Client: Which surface of the target, the ribosome assembly RNA-binding protein YhbY, does this nanobody cover?

Target sequence: MISSTKMTLTSKQAQELKSLAHHLNPIVLIGKSGLDESQLENIDKELLHHELMKIKFNDYKSQKEELAEKIAEETGSEIIDIIGNTLIIYREHPNPEERQIQI

Starting nanobody: QVQLVETGGGLVQAGGSLRLSCAASGNFSSIYTMGWYRQAPGKQRELVAAIIGKSRTYYADSVQGRFTISRDNAKNAVYLQMNSLTPEDTAVYFCNARVSINYYVGNRQEYWGQGTQVTVSS

A model of the two together, with the target as the first chain:
Amino acid sequence: MISSTKMTLTSKQAQELKSLAHHLNPIVLIGKSGLDESQLENIDKELLHHELMKIKFNDYKSQKEELAEKIAEETGSEIIDIIGNTLIIYREHPNPEERQIQI
Amino acid sequence: QVQLVETGGGLVQAGGSLRLSCAASGNFSSIYTMGWYRQAPGKQRELVAAIIGKSRTYYADSVQGRFTISRDNAKNAVYLQMNSLTPEDTAVYFCNARVSINYYVGNRQEYWGQGTQVTVSS
């Protein structure tokens, strides 16, 4: 028997998230130390609080797409966009009752 | 295409334990979130526990300390150990999986199992 299927975000929802992110400041900075478990734990906590966030690459700029994918894999987040050296990610709160962003 | 198969539900007396299992099968390899939700009669579906991304866990306040979620990545399976059960835990428990073709928005799919009944008698 086939389980039911649903896309997590539509293109309209993605555009709305980009618009919401426009005024956000990065709250995580990736510097010379790169992406380690401490940074991933911090990103997870920030996603639980904010659901939508920006991450700035102050180093590793040529590897930003690879690191963005690693962040998404480790935290279960979706890459909304990469604009310059800023990554925008989204992860709705796992508990529907705690979700803040209505899209 | 993914199928989720739940097992381990049933009838148990208050104070007892059950272990739920959910295995994903199909023709993909990237499951980044698996978890359990439940729905009691007349109530909305609610989160019980989830493993998010590679290893992060989240528990609803009502089950924290009593339930434990774990994953077997080789089997693409998740387990829910439920201890100290009470009648308020009675519900249909649903397995959920989120799957990615890649990590970019618009390329993720969500799957639900058919559910397994858990009934806790007093």
């Amino acid at each position: 028997m086939i389980s039911s299927t649903k896309m997590t975000l539509t293109s309209k929802q993605a555009q709305e998230l980009k618009s919401l992110a426009h005024h956000l400041n990065p709250i995580v900075l990736i510097g010379k130390s790169g992406l380690d478990e401490s940074q991933l734990e911090n990103i997870d906590k920030e996603l639980l609080h904010h659901e939508l966030m920006k991450i700035k690459f102050n180093d590793y700029k040529s590897q930003k797409e690879e690191l963005a994918e690693k962040i998404a894999e480790e935290t279960g987040s979706e890459i909304i966009d990469i604009i310059g050296n800023t990554l925008i990610i989204y992860r709705e709160h796992p508990n529907p009752e705690e979700r803040q962003i209505q899209i | 295409q993914v199928q989720l198969v739940e097992t381990g539900g049933g009838l148990v007396q208050a104070g007892g334990s059950l272990r739920l299992s959910c295995a994903a099968s199909g023709n993909f390899s990237s499951i980044y979130t698996m978890g359990w939700y439940r729905q009691a009669p007349g109530k909305q579906r609610e989160l019980v526990a989830a493993i998010i991304g590679k290893s992060r866990t989240y528990y609803a306040d009502s089950v924290q300390g009593r339930f434990t979620i774990s994953r077997d990545n080789a089997k693409n399976a998740v387990y829910l150990q439920m201890n100290s059960l009470t009648p308020e835990d009675t519900a249909v428990y649903f397995c959920n999986a989120r799957v990615s073709i890649n990590y970019y928005v618009g390329n993720r799919q969500e799957y639900w199992g058919q559910g397994t009944q858990v009934t806790v008698s007093s």

Consultant: Its CDR2 loop lies against acidic helices and a neighboring loop, while CDR3 runs along the target's N-terminal strand and the strand holding Ile79. Numbering is sequential along each chain, with no antibody scheme. All structures and outcomes here are computed predictions, not measurements, and real binding may differ.

Client: Consider Gly53Asn + Arg98Lys + Val105Ile + Tyr111Pro. Does it raise, lower or preserve binding?

Consultant: It lowers predicted binding sharply, and no reliable complex emerges. In the starting design, Arg98 forms a salt bridge with target Glu92, Val105 pairs backbones with target Ile79, and Tyr111 rests on the N-terminal strand. Proline can interrupt strand pairing, but no single substitution can be blamed.

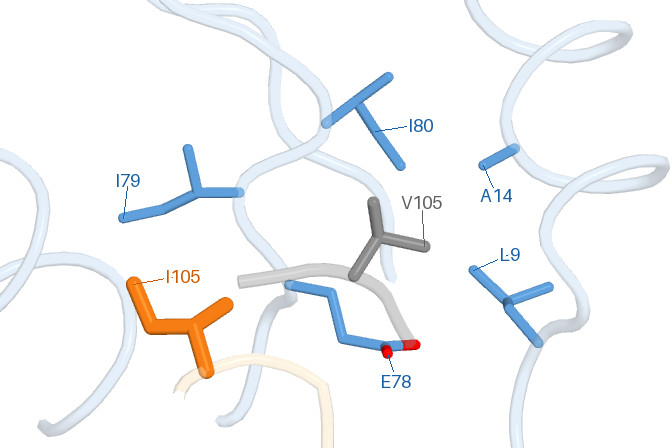
Val105Ile overlaid on the parent pose near target Leu9, Ala14 and Ile80, with the old side chain gray, the new orange and target residues blue. These views use one predicted model apiece and draw its polar contacts as dashes; a bond that most other predictions lack is treated as absent in the text.

Client: What does Tyr104Lys do to affinity?

Consultant: It reduces predicted affinity. This CDR3 tyrosine packs against target Glu69 and Ile79. Lysine finds no lasting contact despite the nearby acid, and binder Val105 loses its backbone bond to Ile79.

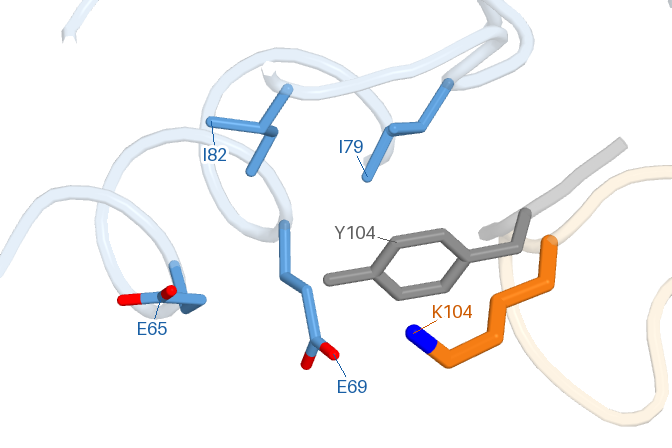
Tyr104Lys beside target Glu69 and Ile79.

Client: Does Tyr104Arg disrupt association?

Consultant: Yes, the prediction is weaker association. Arginine keeps the packing on target Ile79 but loses Glu69. This spot seems to value a ring over a positive charge.

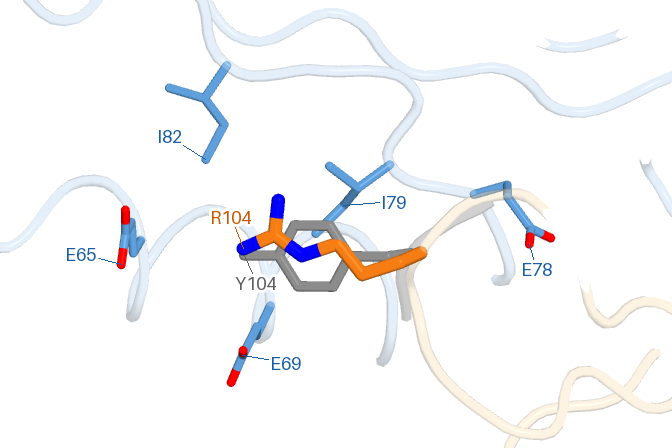
Tyr104Arg near target Glu65, Glu69 and Ile79.

Client: Explain what Lys54Ile + Arg56Thr + Asn107Asp + Gln109Glu does to binding.

Consultant: It enhances predicted binding and becomes the parent sequence. The pose shifts as CDR2 gives up salt bridges to target Glu74 and Glu37. Ile54 packs on target Leu40, Glu41, Asp44 and Glu74, and Thr56 on Leu48. The backbone of binder residues 54 to 56 and the Thr56 hydroxyl all hydrogen-bond to Asp44, plausibly a more precise anchor than long, flexible side chains provide. In CDR3, Asp107 gains a salt bridge to target Lys6, while Glu109 only grazes the strand. The credit belongs to the group.

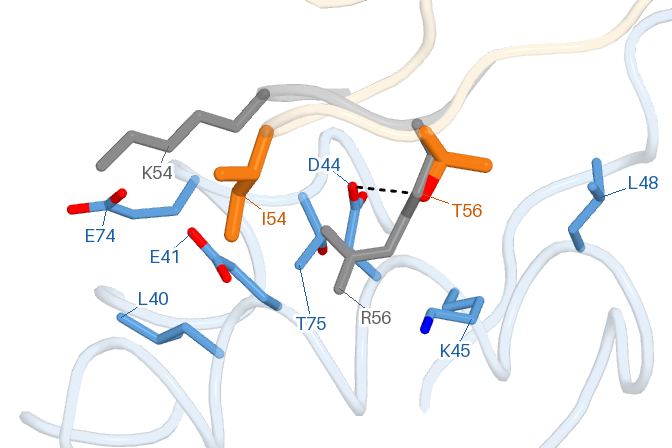
Lys54Ile and Arg56Thr near target Leu40, Asp44 and Leu48, with the old binder overlaid on the new pose.

Client: Consider Gly53Gln. Is binding raised, lowered or preserved?

Consultant: It is predicted to fall steeply. Both glycine and glutamine hardly touch the target, yet the neighboring Ile54 and Ser55 lose their backbone bonds to target Asp44. The CDR2 turn probably needs glycine's small size or backbone freedom.

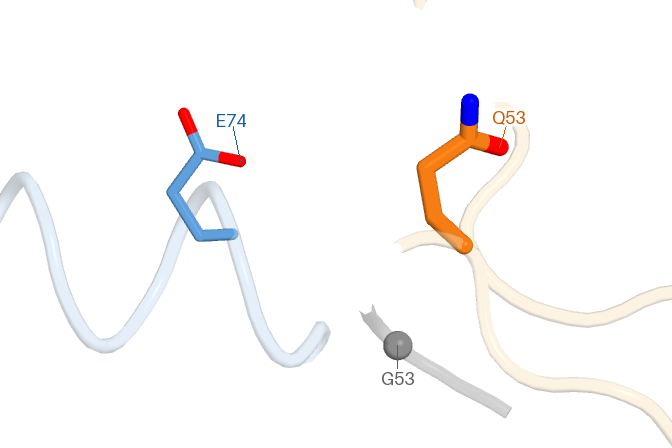
Gly53Gln near target Glu74, with the old binder overlaid on the new pose.

Client: What does Tyr104Trp do to affinity?

Consultant: It raises predicted affinity, and is carried into the parent sequence. In the shifted pose, tyrosine has no steady contact. Tryptophan's larger ring reaches target Glu69, Ile79 and Ile82 and hydrogen-bonds to Glu69, suiting a patch that is partly greasy and partly acidic. Binder Tyr103 also gains packing, although backbone bonds to target Thr8 are lost.

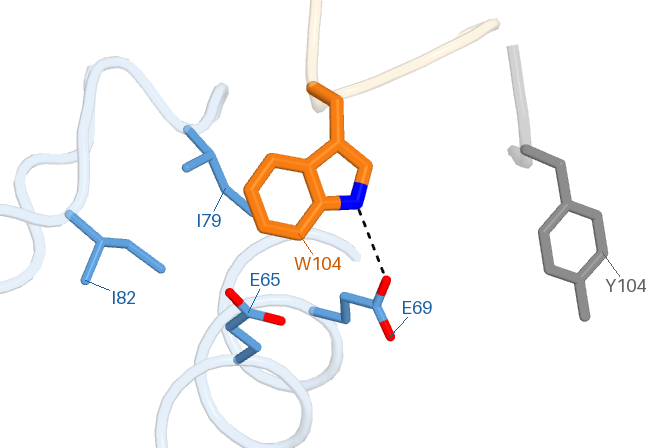
Tyr104Trp near target Glu69, Ile79 and Ile82, with the old binder overlaid on the new pose.

Client: Does Tyr32Asp + Ile54Ala + Arg108Thr + Glu110Ile disrupt association?

Consultant: Yes, severely in the prediction, which yields no dependable pose. The parent's Tyr32 packs on target Gly76, Ile54 covers the helix around Leu40, and Arg108 and Glu110 pair backbones with target Met7 and Thr5. Lost packing in several places may be responsible, but the effects cannot be separated.

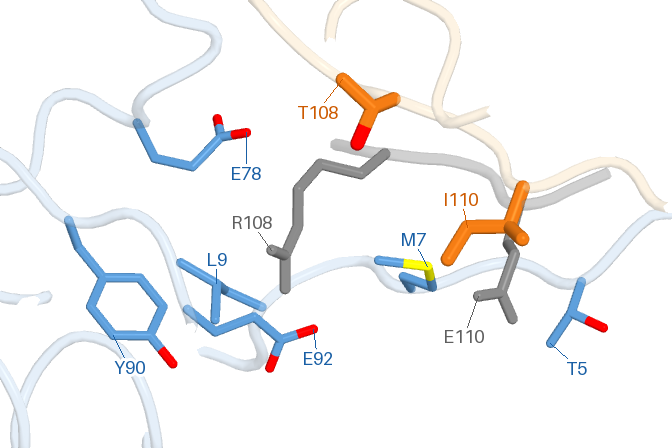
Arg108Thr and Glu110Ile overlaid on the parent pose near target Thr5, Met7 and Glu78.

Client: Explain what Ser55Gly does to binding.

Consultant: It leaves predicted binding about the same, so the parent keeps serine. This position bonds to target Asp44 through its backbone, which glycine does too.

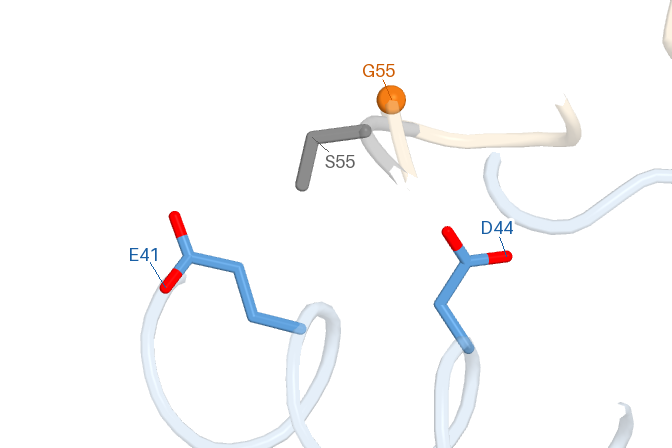
Ser55Gly beside target Glu41 and Asp44.

Client: Consider Gly53Leu. Which way does binding go?

Consultant: Far down, by prediction. Leucine adds packing on target Glu74 and Thr75, but binder residues 54 to 56 all lose their backbone bonds to Asp44. As with glutamine, a side chain here appears to dislodge the turn.

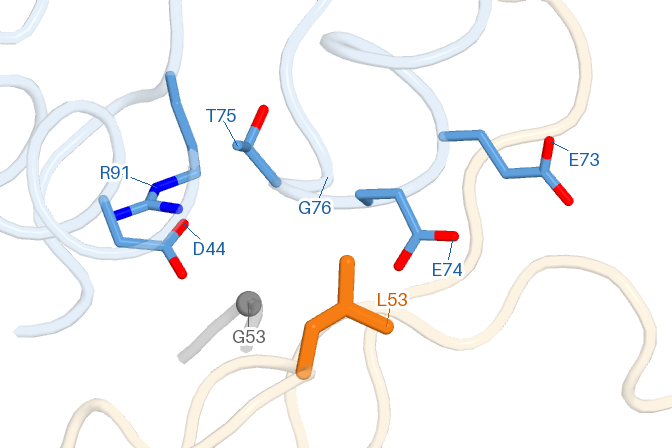
Gly53Leu among target Asp44, Glu74, Thr75 and Arg91.

Client: What does Thr56Arg do to affinity?

Consultant: It greatly reduces predicted affinity. Arginine restores the salt bridge to target Glu37 but forfeits threonine's hydrogen bonds to Asp44 and packing on Leu48. Binder Ile54 also loses its hold on Leu40 and Asp44. This reversal isolates position 56, and suggests that a short polar side chain fits better than an opposite charge.

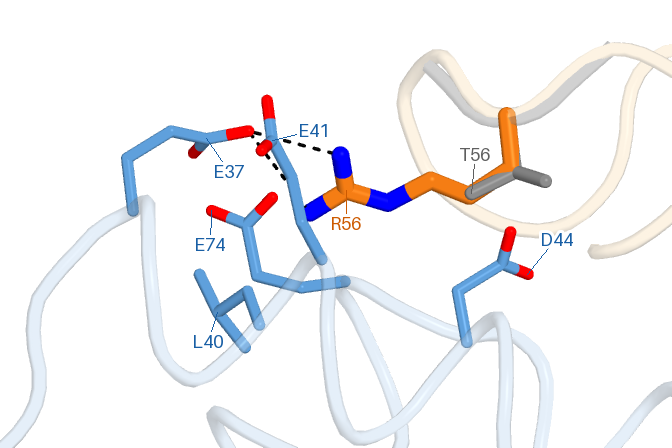
Thr56Arg near target Glu37, Leu40 and Asp44, with the old binder overlaid on the new pose.

Client: Does Ile54Glu + Ser55Asp + Gly106Asn + Tyr111Val disrupt association?

Consultant: Yes, predicted association is much poorer, with no trustworthy pose. Two acids replace residues that bond to target Asp44, so repulsion is plausible. However, Gly106, which pairs with the backbone of target Leu9, and Tyr111, which rests on Ser4, change too.

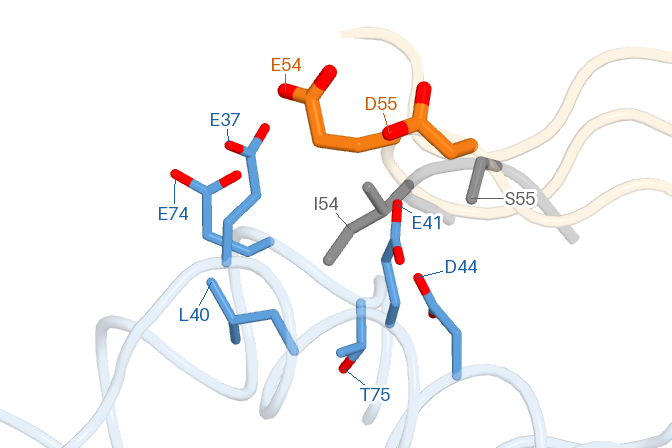
Ile54Glu and Ser55Asp near target Glu41, Asp44 and Glu74.

Client: Explain what Ile52Leu does to binding.

Consultant: Predicted binding is essentially unchanged, and isoleucine stays. Leucine, of equal size and similarly nonpolar, makes the same CDR2 contacts with target Arg91 and Pro94.

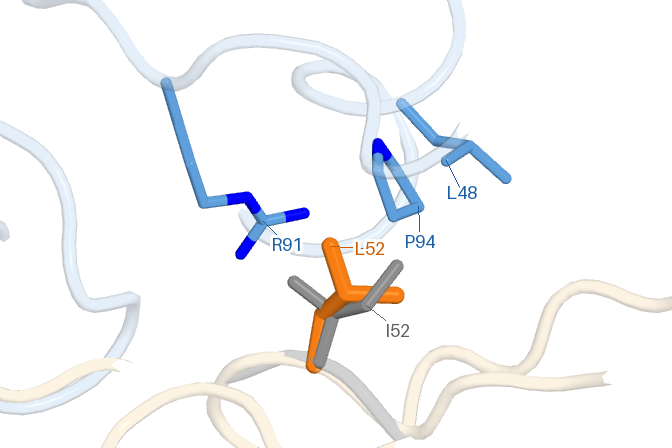
Ile52Leu beside target Arg91 and Pro94.

Client: Consider Ile52Tyr. Does it raise, lower or preserve binding?

Consultant: It lowers predicted binding. Tyrosine keeps target Arg91 and Pro94 and also reaches Leu48, so the contacts do not explain the decline. The ring may simply be too bulky.

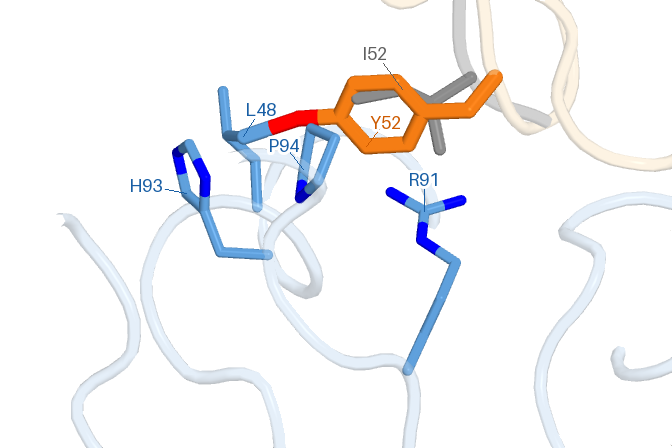
Ile52Tyr among target Leu48, Arg91 and Pro94.

Client: What does Tyr111Phe do to affinity?

Consultant: It leaves predicted affinity much as it is, and the parent sequence stands. Either ring packs on target Ser4 at the end of CDR3, so the hydroxyl looks dispensable.

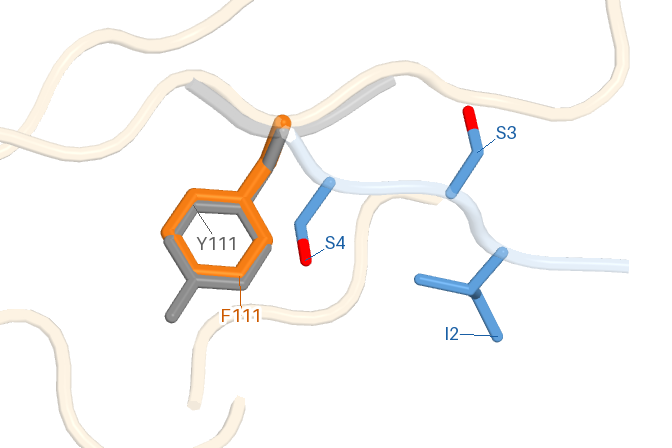
Tyr111Phe beside target Ile2, Ser3 and Ser4.

Client: Does Gly106Phe disrupt association?

Consultant: Yes, modelled association weakens. Phenylalanine retains the backbone bond to target Leu9 and adds packing on Leu9, Ala14, Glu78 and Ile80. But binder Trp104 loses target Ile82, and Arg108 loses a bond to target Met7. Filling this space may unsettle the rest of CDR3.

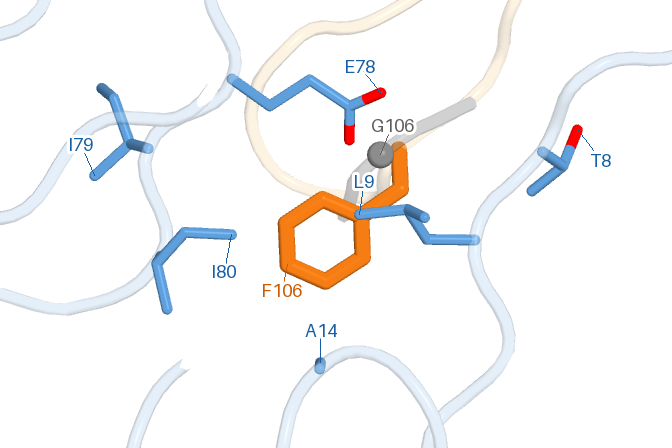
Gly106Phe near target Leu9, Ala14, Glu78 and Ile80.

Client: Explain what Thr33Glu + Asp107Ser does to binding.

Consultant: It enhances predicted binding, and both substitutions enter the parent sequence. Ser107 keeps aspartate's hydrogen bond to target Thr8 and also packs against it. In CDR1, Glu33 only brushes target Pro94, where threonine has no steady contact. Binder Glu109 loses a salt bridge to target Lys6, so the contacts explain the gain poorly, and neither substitution can claim it alone.

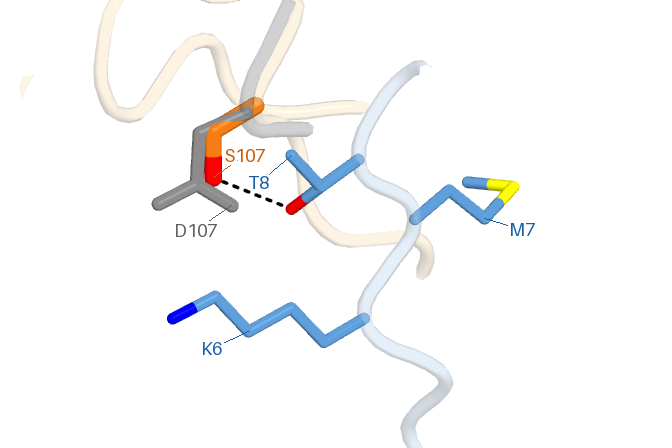
Asp107Ser beside target Lys6, Met7 and Thr8.

Client: Consider Val105Tyr + Arg108Asp. What happens to binding?

Consultant: It drops sharply in the prediction, with no credible pose. Val105 has only glancing contact in this parent, while Arg108 packs on target Met7 and pairs with its backbone. Aspartate could be repelled by target Glu78 and Glu92, or tyrosine could crowd the loop.

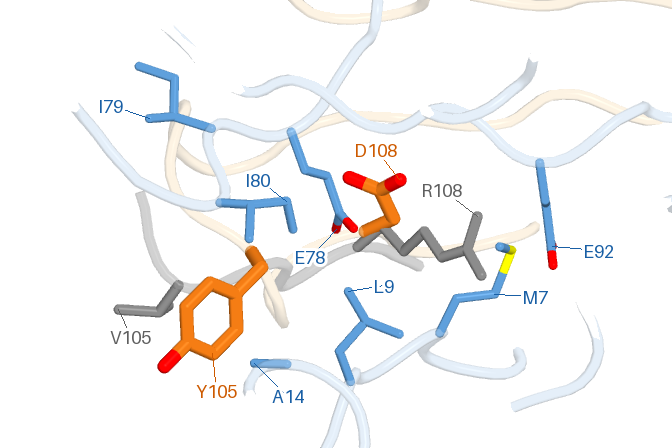
Arg108Asp and Val105Tyr near target Met7, Leu9, Glu78 and Glu92.

Client: What does Thr56Arg + Tyr111Ser do to affinity?

Consultant: It reduces predicted affinity, and the pose shifts. Arginine again trades threonine's hydrogen bonds to target Asp44 for a salt bridge to Glu37, and binder Ile54 leaves target Leu40. Ser111 replaces ring packing on target Ser4 with a hydrogen bond to Thr5, though its own effect is unclear.

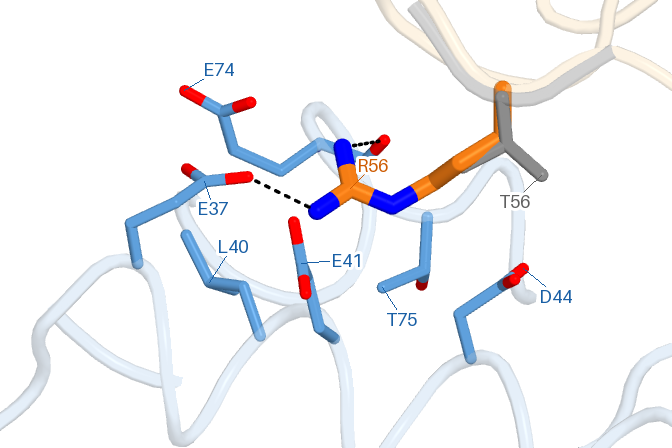
Thr56Arg near target Glu37 and Asp44, with the old binder overlaid on the new pose.

Client: Does Ile54His + Trp104Leu disrupt association?

Consultant: Yes, predicted association is far weaker. Histidine keeps the backbone bond to target Asp44 and gains hydrogen bonds to Glu37 and Glu74, but packs on less of the helix. Leucine holds none of tryptophan's contacts with target Glu69, Ile79 and Ile82. That loss fits the other results at 104, although histidine may contribute.

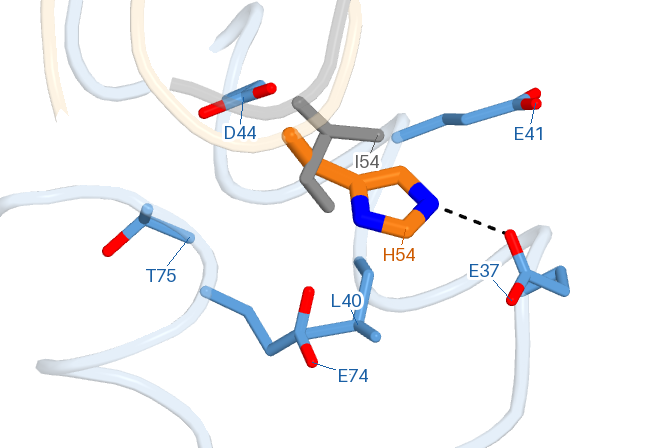
Ile54His near target Glu37, Leu40, Asp44 and Glu74.

Client: Which candidate is best overall?

Consultant: The one carrying Thr33Glu + Lys54Ile + Arg56Thr + Tyr104Trp + Asn107Ser + Gln109Glu relative to the start. It is predicted to bind far better than the starting nanobody, with a confidently modelled interface.

Final sequence: QVQLVETGGGLVQAGGSLRLSCAASGNFSSIYEMGWYRQAPGKQRELVAAIIGISTTYYADSVQGRFTISRDNAKNAVYLQMNSLTPEDTAVYFCNARVSINYWVGSREEYWGQGTQVTVSS

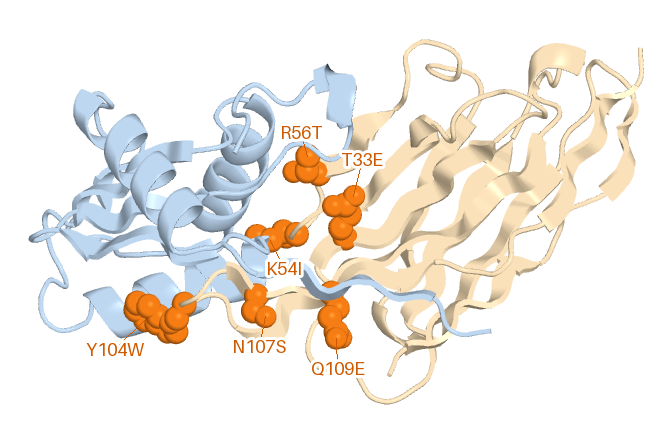
The final complex, with the target pale blue, the binder pale orange and side chains that differ from the start as orange spheres.

Client: So what does this target want from a binder?

Consultant: The predictions favor a compact CDR2 turn hydrogen-bonded to target Asp44. That means glycine at binder position 53, nonpolar isoleucine at 54 and a short hydroxyl side chain, threonine, at 56. Position 55 accepts serine or glycine, and 52 suits isoleucine or leucine against target Arg91 and Pro94.

In CDR3, they favor tryptophan at 104, spanning target Glu69, Ile79 and Ile82, beside Tyr103. The best candidate then pairs backbones with the target's N-terminal stretch through Gly106, Arg108, Glu110 and framework Trp112, with tyrosine or phenylalanine serving at 111.

They disfavor larger residues at 53, aromatic bulk at 52 or 106, arginine at 56, and lysine or arginine at 104. Acids at 54, 55 and 108 are suspect, though seen only in combinations. On this acidic surface, added positive charge or extra contacts appear to count for less than keeping the anchoring residues in place.